Student: This site sets acidic side chains, lysines and hydrophobic patches close together, so a binder must cover greasy surface without stranding a charge. The target is a DNA-binding protein from Pseudomonadota, possibly a single domain of it, and the binder is an antibody Fv.

Target sequence: MRHTATPGTANAVRLSTEEAAGLLKIKPQTLRAALCRDGHYCGLRPVKMPNRFLLWPGDAVERLAAGEALK

Starting design: VH: EVQLVESGGGVVQPGRSLRLSCAASGFTFSRKMMHWVRQAPGRGLEWVAVILPIKNITHYVDSVKGRFTISRDNSKNTLYLQMNSLRAEDTAVYFCASSDITRYIRMAYWGQGTLVTVSS VL: DIQMTQSPSSLSASVGDRVTITCRASQSILKFLNWYQQKPGKAPNLLIFAASKLHSGVPSRFSGSGSGTEFTLTISSLQPEDFAAYYCLQIGDVHDTFGQGTRLEIK

Co-folded model of the target and the binder:
């Protein structure tokens, strides 16, 4: 079943690897290496798109950068 | 209501050390990305260092790397800059600044600065 | 490090003028660019974040545009209180970099 966009989800920002790395003040390769090695960066996990594009949850990136422990 | 107050500036000879402090109030200090930025007299702004709430992330401008250490004490709401092996080119007003960790907003709040003069 | 080239270095203008200041990044910084205003003897004030978004309390005569490597700050109708130094800041890398600054002076 195909998921349709829900009104109001426009506030749930998805970030590229470069954008997520910029907010965290790390190199994009640091995110990619952590994903390869551990499946996550400090509990942060992306969604993999059909074209191999990674989307990082913006709210989780901001919470992690603010020092919140992710699971 | 947000306040950042720097202290610890002064006149020192080259090769000596100083420690700057930045006392913060009016916000949740432990959740903020904190910065030091300096401005030599009559010159532009230069970013010096950043410390993120996530403990393993600090960065420094190349000219101070190995000599300066940024740190924070969340229990005292205080940011520090330990400056060792000071050089004449480190002479500047040093500002602390804070960033909300929201998308793209950086250095929205600044202190008044503290002057460091390094001279023989 | 990402280098930021800001131009002009100085600019003379009259009240009511439209003023444009530019910054060029040595590599793409997406929209990771801020603009600051600094008056003599004072700390900088944030004007624009994310290349184009006005910070709270900033007058609407200020606007920002651009993405990637080319960015502009525009003041649509210059006011007496706008005579100051202006700086761009890239925050898209692990090191932050300010432009050299633009001094905006009254003609």
């Amino acid at each position: 079943m195909r998921h349709t966009a829900t009104p109001g989800t426009a506030n749930a920002v998805r970030l590229s690897t470069e954008e997520a790395a910029g907010l965290l003040k790390i190199k994009p390769q640091t995110l990619r290496a952590a994903l390869c090695r551990d499946g996550h960066y400090c509990g942060l996990r992306p969604v993999k798109m059909p074209n191999r594009f990674l989307l990082w949850p913006g709210d989780a990136v901001e919470r992690l950068a603010a020092g919140e422990a992710l699971k | 209501e947000v306040q950042l107050v720097e202290s610890g500036g002064g006149v020192v000879q080259p090769g000596r050390s100083l420690r700057l402090s930045c006392a913060a109030s009016g916000f949740t200090f432990s959740r903020k990305m904190m910065h030091w930025v300096r401005q030599a007299p009559g010159r532009g702004l230069e970013w010096v260092a950043v410390i993120l709430p996530i403990k393993n992330i600090t960065h420094y401008v190349d000219s101070v790397k190995g000599r300066f250490t940024i740190s924070r004490d969340n229990s005292k709401n205080t940011l520090y800059l330990q400056m060792n092996s000071l050089r004449a080119e480190d002479t500047a007003v040093y500002f602390c600044a804070s960033s909300d960790i929201t998308r793209y907003i950086r250095m929205a709040y600044w202190g008044q600065g503290t002057l460091v003069t390094v001279s023989s | 490090d990402i280098q930021m080239t800001q131009s002009p270095s100085s600019l003379s203008a009259s009240v009511g003028d439209r003023v444009t200041i530019t910054c060029r990044a040595s590599q793409s910084i997406l929209k990771f660019l801020n603009w600051y205003q600094q008056k003599p003897g004072k700390a900088p004030n944030l004007l624009i974040f994310a290349a184009s978004k006005l910070h709270s309390g900033v007058p609407s005569r200020f606007s920002g545009s651009g993405s990637g490597t080319e960015f502009t700050l525009t003041i649509s109708s210059l006011q007496p209180e706008d005579f100051a130094a202006y700086y761009c800041l890239q925050i898209g890398d692990v090191h932050d970099t300010f432009g050299q600054g633009t001094r905006l002076e009254i003609k």

Tutor: The structures and binding effects are model predictions, and experiments might show something different. H: and L: mark the antibody's heavy and light chains, each numbered sequentially, and unprefixed residues belong to the target.

Student: What does L:D93E do in CDR-L3?

Tutor: It ranks far worse than the start. The aspartate forms a salt bridge with K27 and a backbone hydrogen bond with K25. Glutamate keeps the charge, yet the variant cannot be placed reliably, which suggests that side-chain length matters.

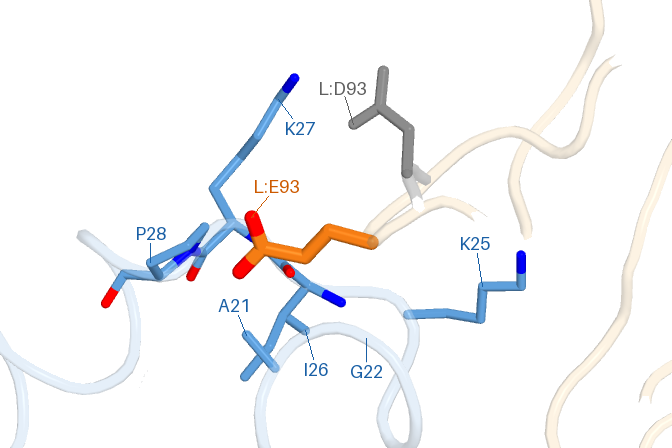
L:D93E overlaid on the earlier pose near K25 and K27, with the old side chain gray, the new one orange and target residues blue. The close-ups each come from a single predicted structure, whose polar contacts are dashed; a bond that most other predictions lack is treated as absent in the text.

Student: And H:Y104V in CDR-H3?

Tutor: That underperforms in silico. Tyrosine only grazes E19 and L23, whereas valine meets P7 in a shifted pose. H:R103 loses its backbone hydrogen bond to E62, H:L52 leaves L24, and H:R106 approaches the like-charged K25, all plausible costs.

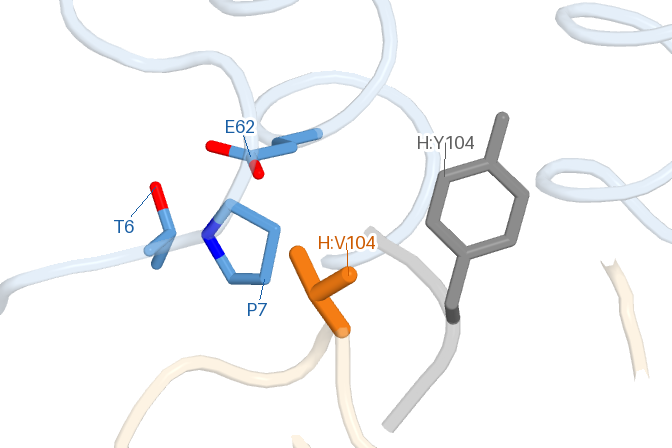
H:Y104V near T6, P7 and E62, with the old binder overlaid on the new pose.

Student: What about H:R31L in CDR-H1?

Tutor: It scores below the start. Arginine rests against A66, and although leucine might seem a natural partner for alanine, the modelled pose becomes uncertain.

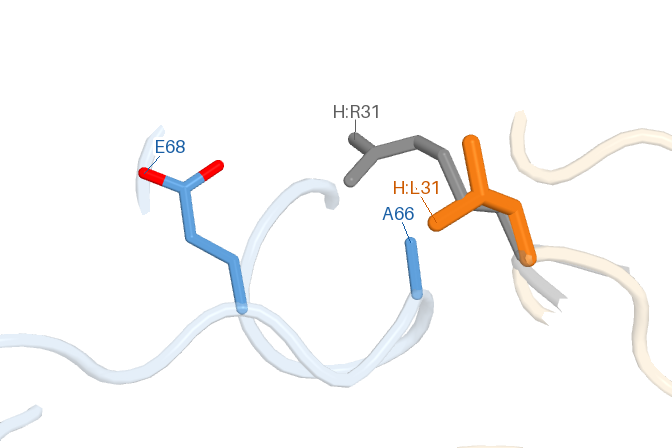
H:R31L beside A66 and E68.

Student: How does H:R106M fare?

Tutor: It ranks about level, so the start remains the working design. Arginine skims G22 and L23. Neutral methionine lies against K25, but H:I101 loses A66, and these changes may cancel.

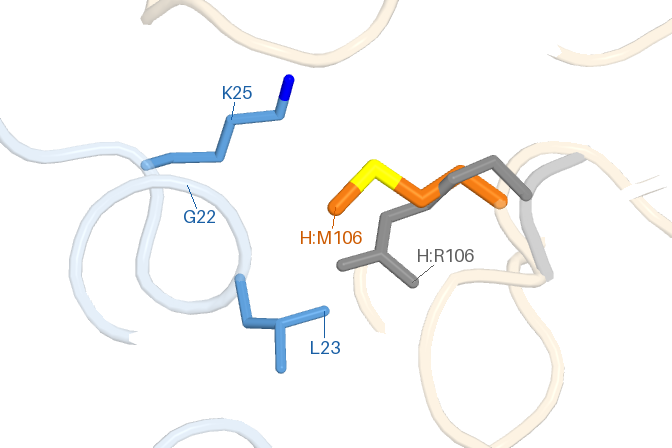
H:R106M with G22, L23 and K25.

Student: What happens with H:Y104G + L:I91N?

Tutor: The pair outperforms the start in silico and becomes the working design. Both positions stay marginal: glycine keeps only tyrosine's faint touch on L23, and asparagine, like isoleucine, brushes G22 and K25. Elsewhere L:L30 gains E18, while H:L52 loses L24. Shedding bulk may let the loops settle, but neither mutation can be credited alone.

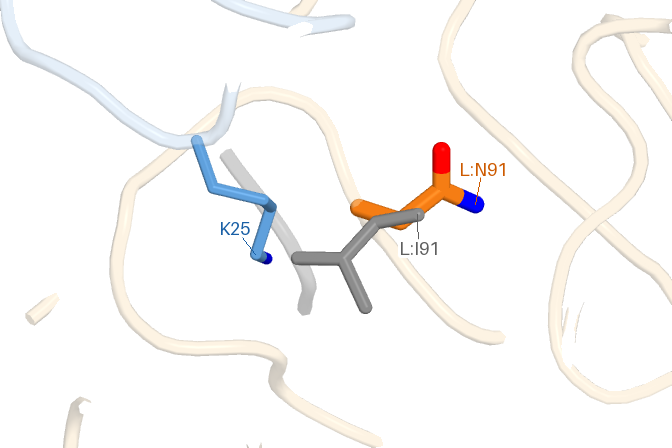
L:I91N beside K25.

Student: Does L:K31I in CDR-L1 matter?

Tutor: It is computed to be strongly unfavorable. The lysine has no persistent target contact, yet with isoleucine no dependable pose emerges. The contacts do not explain this.

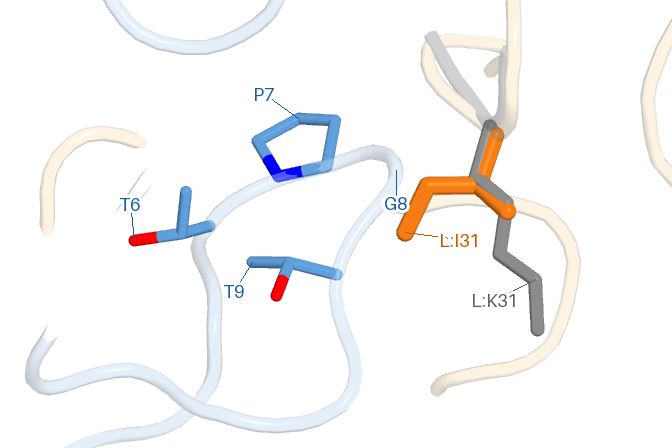
L:K31I overlaid on the earlier pose near T6, P7, G8 and T9.

Student: And L:V94Q?

Tutor: It scores far below the working design. Valine nestles against I26 and K27, while the glutamine variant has no clear placement. A compact nonpolar group probably suits isoleucine and the hydrocarbon stem of lysine better than a longer amide does.

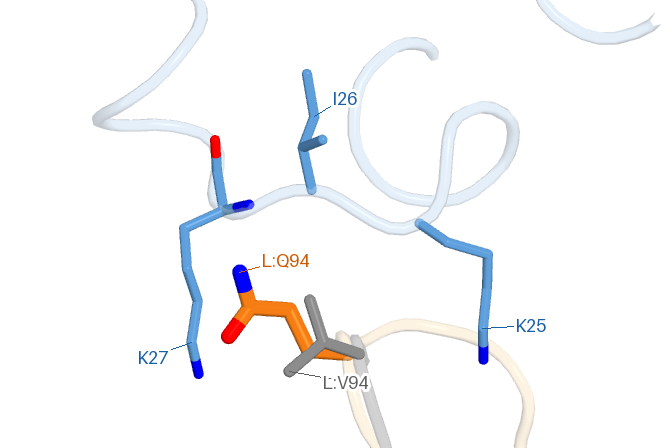
L:V94Q overlaid on the earlier pose beside K25, I26 and K27.

Student: What comes of L:F32I?

Tutor: It is predicted to destabilize the complex greatly. The phenyl ring covers E19, G22 and L23, and with isoleucine the pose is unresolved. Glycine leaves an open patch on a helix, which a flat ring may cover better than a branched chain.

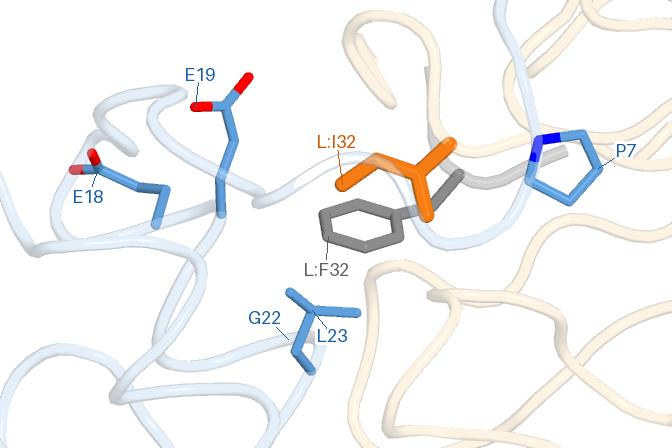
L:F32I with E19, G22 and L23.

Student: How about H:I105L?

Tutor: This ranks better and is carried forward. Isoleucine makes no lasting contact, whereas leucine lightly reaches G22, L23 and K25. H:I101 gains contact with E62, although H:R106 loses its hydrogen bond to the L23 backbone. Moving the branch point outward may ease the fit of CDR-H3.

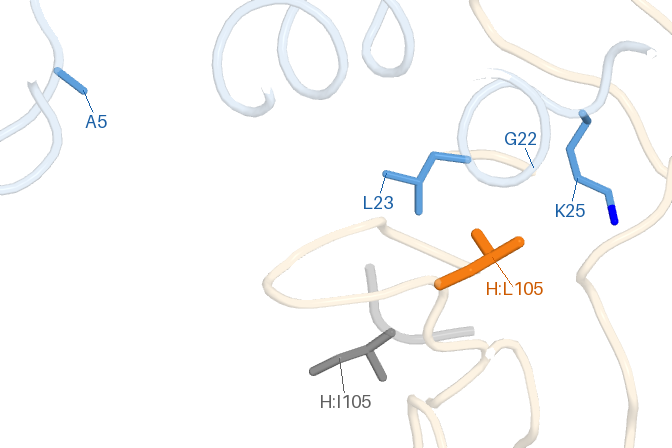
H:I105L near G22, L23 and K25.

Student: What does L:L30R do?

Tutor: It underperforms badly in silico. Leucine lies along E18 and E19. Arginine keeps the E19 contact and forms a salt bridge with E18, while H:L105 settles against L23. These apparent gains do not explain the result, though an exposed salt bridge may fail to repay the cost of shedding water and ordering a long side chain.

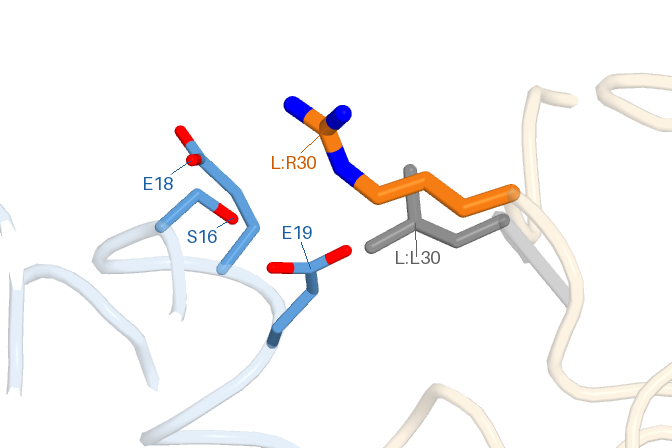
L:L30R with S16, E18 and E19.

Student: And H:I101Y + L:F32V together?

Tutor: They rank far worse. H:I101 fits among L23, V61, E62 and A65, and L:F32 spans E19, G22 and L23. With both replaced, no trustworthy pose remains. Crowding by tyrosine and lost coverage with valine are both possible, and this step cannot separate them.

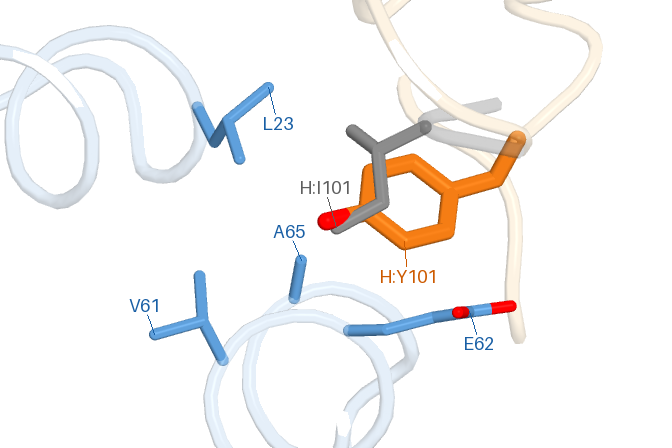
H:I101Y overlaid on the earlier pose among L23, V61, E62 and A65.

Student: How does H:R31L behave on the current working design?

Tutor: Here it is computed to be highly unfavorable. Leucine retains the contact with A66, but H:I54 loses C42. Simply touching A66 appears insufficient.

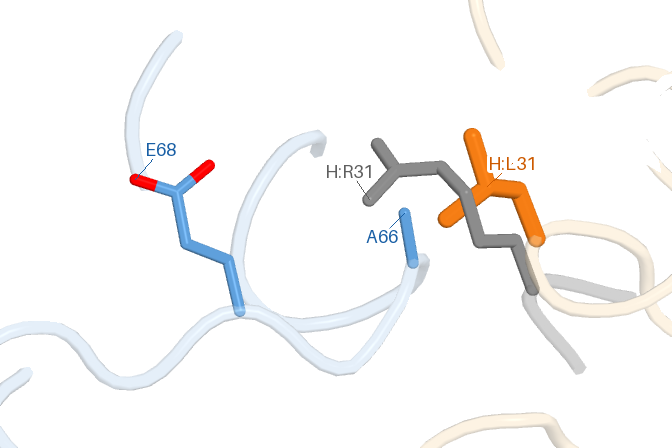
H:R31L near A66 and E68.

Student: What about L:L30Y?

Tutor: That scores well below the working design. Leucine contacts E18 and E19, whereas tyrosine merely grazes E19. The larger, stiffer side chain seems unable to lie as closely along this helix.

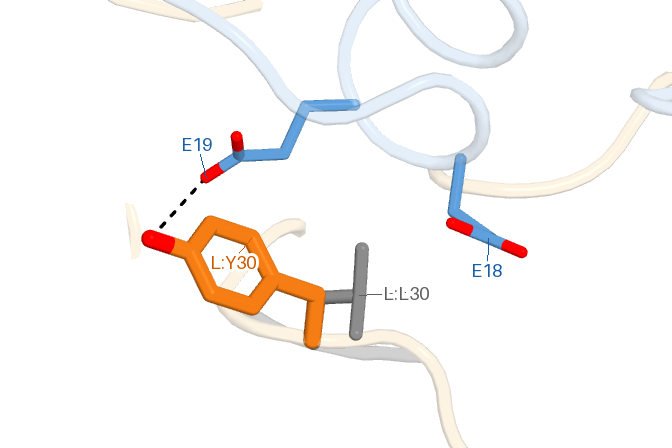
L:L30Y beside E18 and E19.

Student: And H:L105I + L:F32L?

Tutor: The combination is predicted to destabilize the complex severely. It reverses the mutation that brings H:L105 near G22, L23 and K25, removes the ring over E19, G22 and L23, and leaves the pose uncertain. The reversal probably costs something, but this step alone cannot divide the blame.

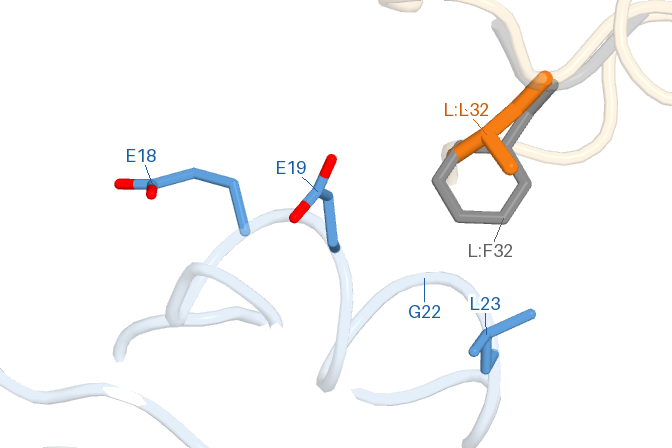
L:F32L overlaid on the earlier pose near E19, G22 and L23.

Student: What follows from H:R31D?

Tutor: It ranks much worse. Aspartate still meets A66, so the contacts offer no explanation. With E68 nearby, a preference for positive charge would fit both the leucine and aspartate results, though that is only an inference.

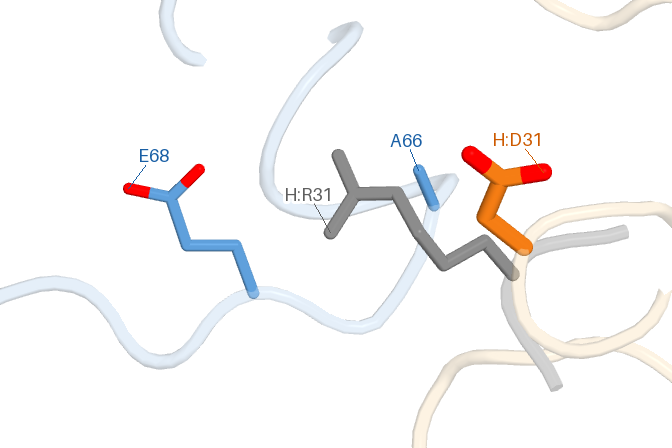
H:R31D with A66 and E68.

Student: What does L:F32L do by itself?

Tutor: It underperforms heavily in silico. Leucine holds none of the ring's contacts with E19, G22 and L23. H:L52 gains L24 and L:V94 gains K25, apparently without compensating. As with isoleucine, hydrophobicity alone seems inadequate here.

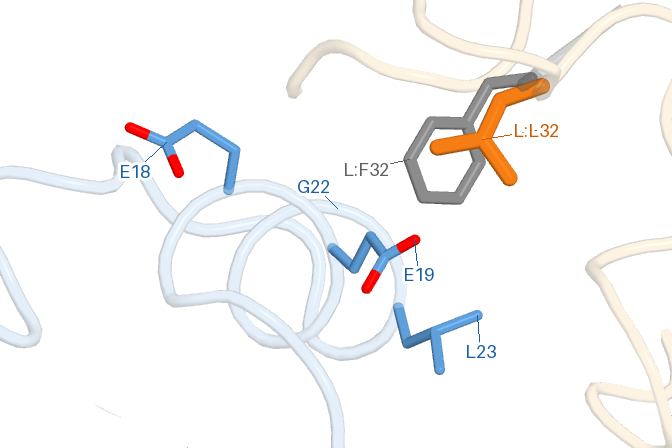
L:F32L beside E18, E19, G22 and L23.

Student: And L:D93A?

Tutor: It scores far below the working design. The backbone hydrogen bond to K25 survives, but the K27 salt bridge disappears. L:V94 also loses K27, and H:I101 loses E62. Together with the glutamate result, this suggests a need for negative charge at aspartate's reach.

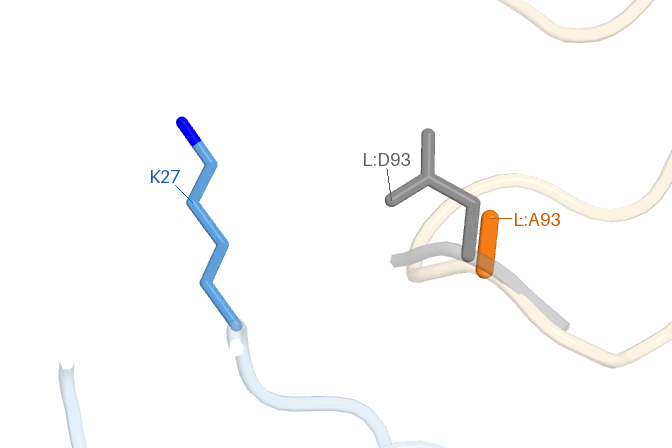
L:D93A beside K27.

Student: How does H:I57L in CDR-H2 fare?

Tutor: It is computed to be favorable and is kept. Isoleucine skims K25, I26 and Y41, while leucine skims L24, K25 and I26, and H:I101 loses A65. Such small shifts do not clearly account for the gain.

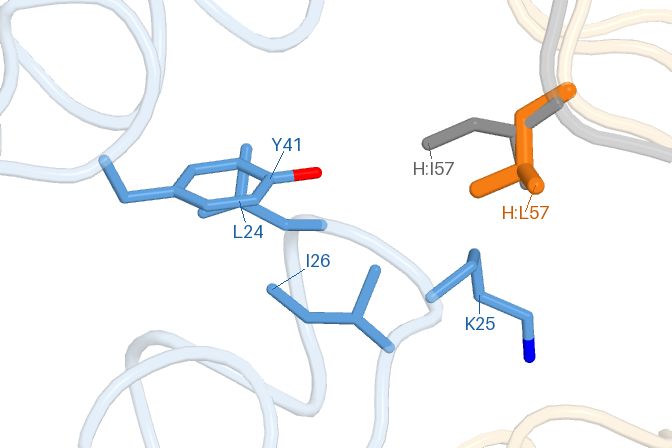
H:I57L near L24, K25, I26 and Y41.

Student: Which design is best overall?

Tutor: The one carrying H:I57L + H:Y104G + H:I105L + L:I91N. It ranks far better than the start, and its interface is predicted with confidence.

Final design: VH: EVQLVESGGGVVQPGRSLRLSCAASGFTFSRKMMHWVRQAPGRGLEWVAVILPIKNLTHYVDSVKGRFTISRDNSKNTLYLQMNSLRAEDTAVYFCASSDITRGLRMAYWGQGTLVTVSS VL: DIQMTQSPSSLSASVGDRVTITCRASQSILKFLNWYQQKPGKAPNLLIFAASKLHSGVPSRFSGSGSGTEFTLTISSLQPEDFAAYYCLQNGDVHDTFGQGTRLEIK

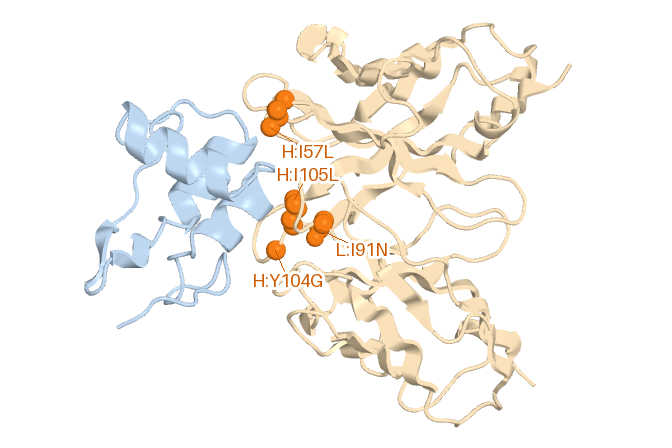
The whole final complex, with the target pale blue, the binder pale orange and side chains that differ from the start as orange spheres.

Student: So what does this target want from a binder?

Tutor: The predictions favor short acids facing the lysine loop, with L:D93 pairing with K27 and L:D96 with K25. Hydrogen bonds involving backbone atoms link K25 to H:H59, L:N91 and L:D93. Nonpolar groups complete this patch: H:M33 and H:L52 against K25, and compact L:V94 against I26 and K27.

On the helix from E18 to L23, they favor an aromatic ring at L:F32 and leucine at L:L30. H:I101 spans L23 and E62, H:T102 hydrogen-bonds to E62, and H:I54 covers C42 and L64. H:P53 and H:R31 meet A66, with arginine preferred over leucine or aspartate.

The predicted gains come from mutations at positions with little direct contact, including leucine for isoleucine at H:57 and H:105, although peripheral L:K31 does not tolerate isoleucine. The predictions disfavor trading the L:F32 ring for an aliphatic group, lengthening or neutralizing L:D93, putting a longer polar chain at L:V94, and placing arginine or tyrosine at L:L30, even where a new salt bridge forms.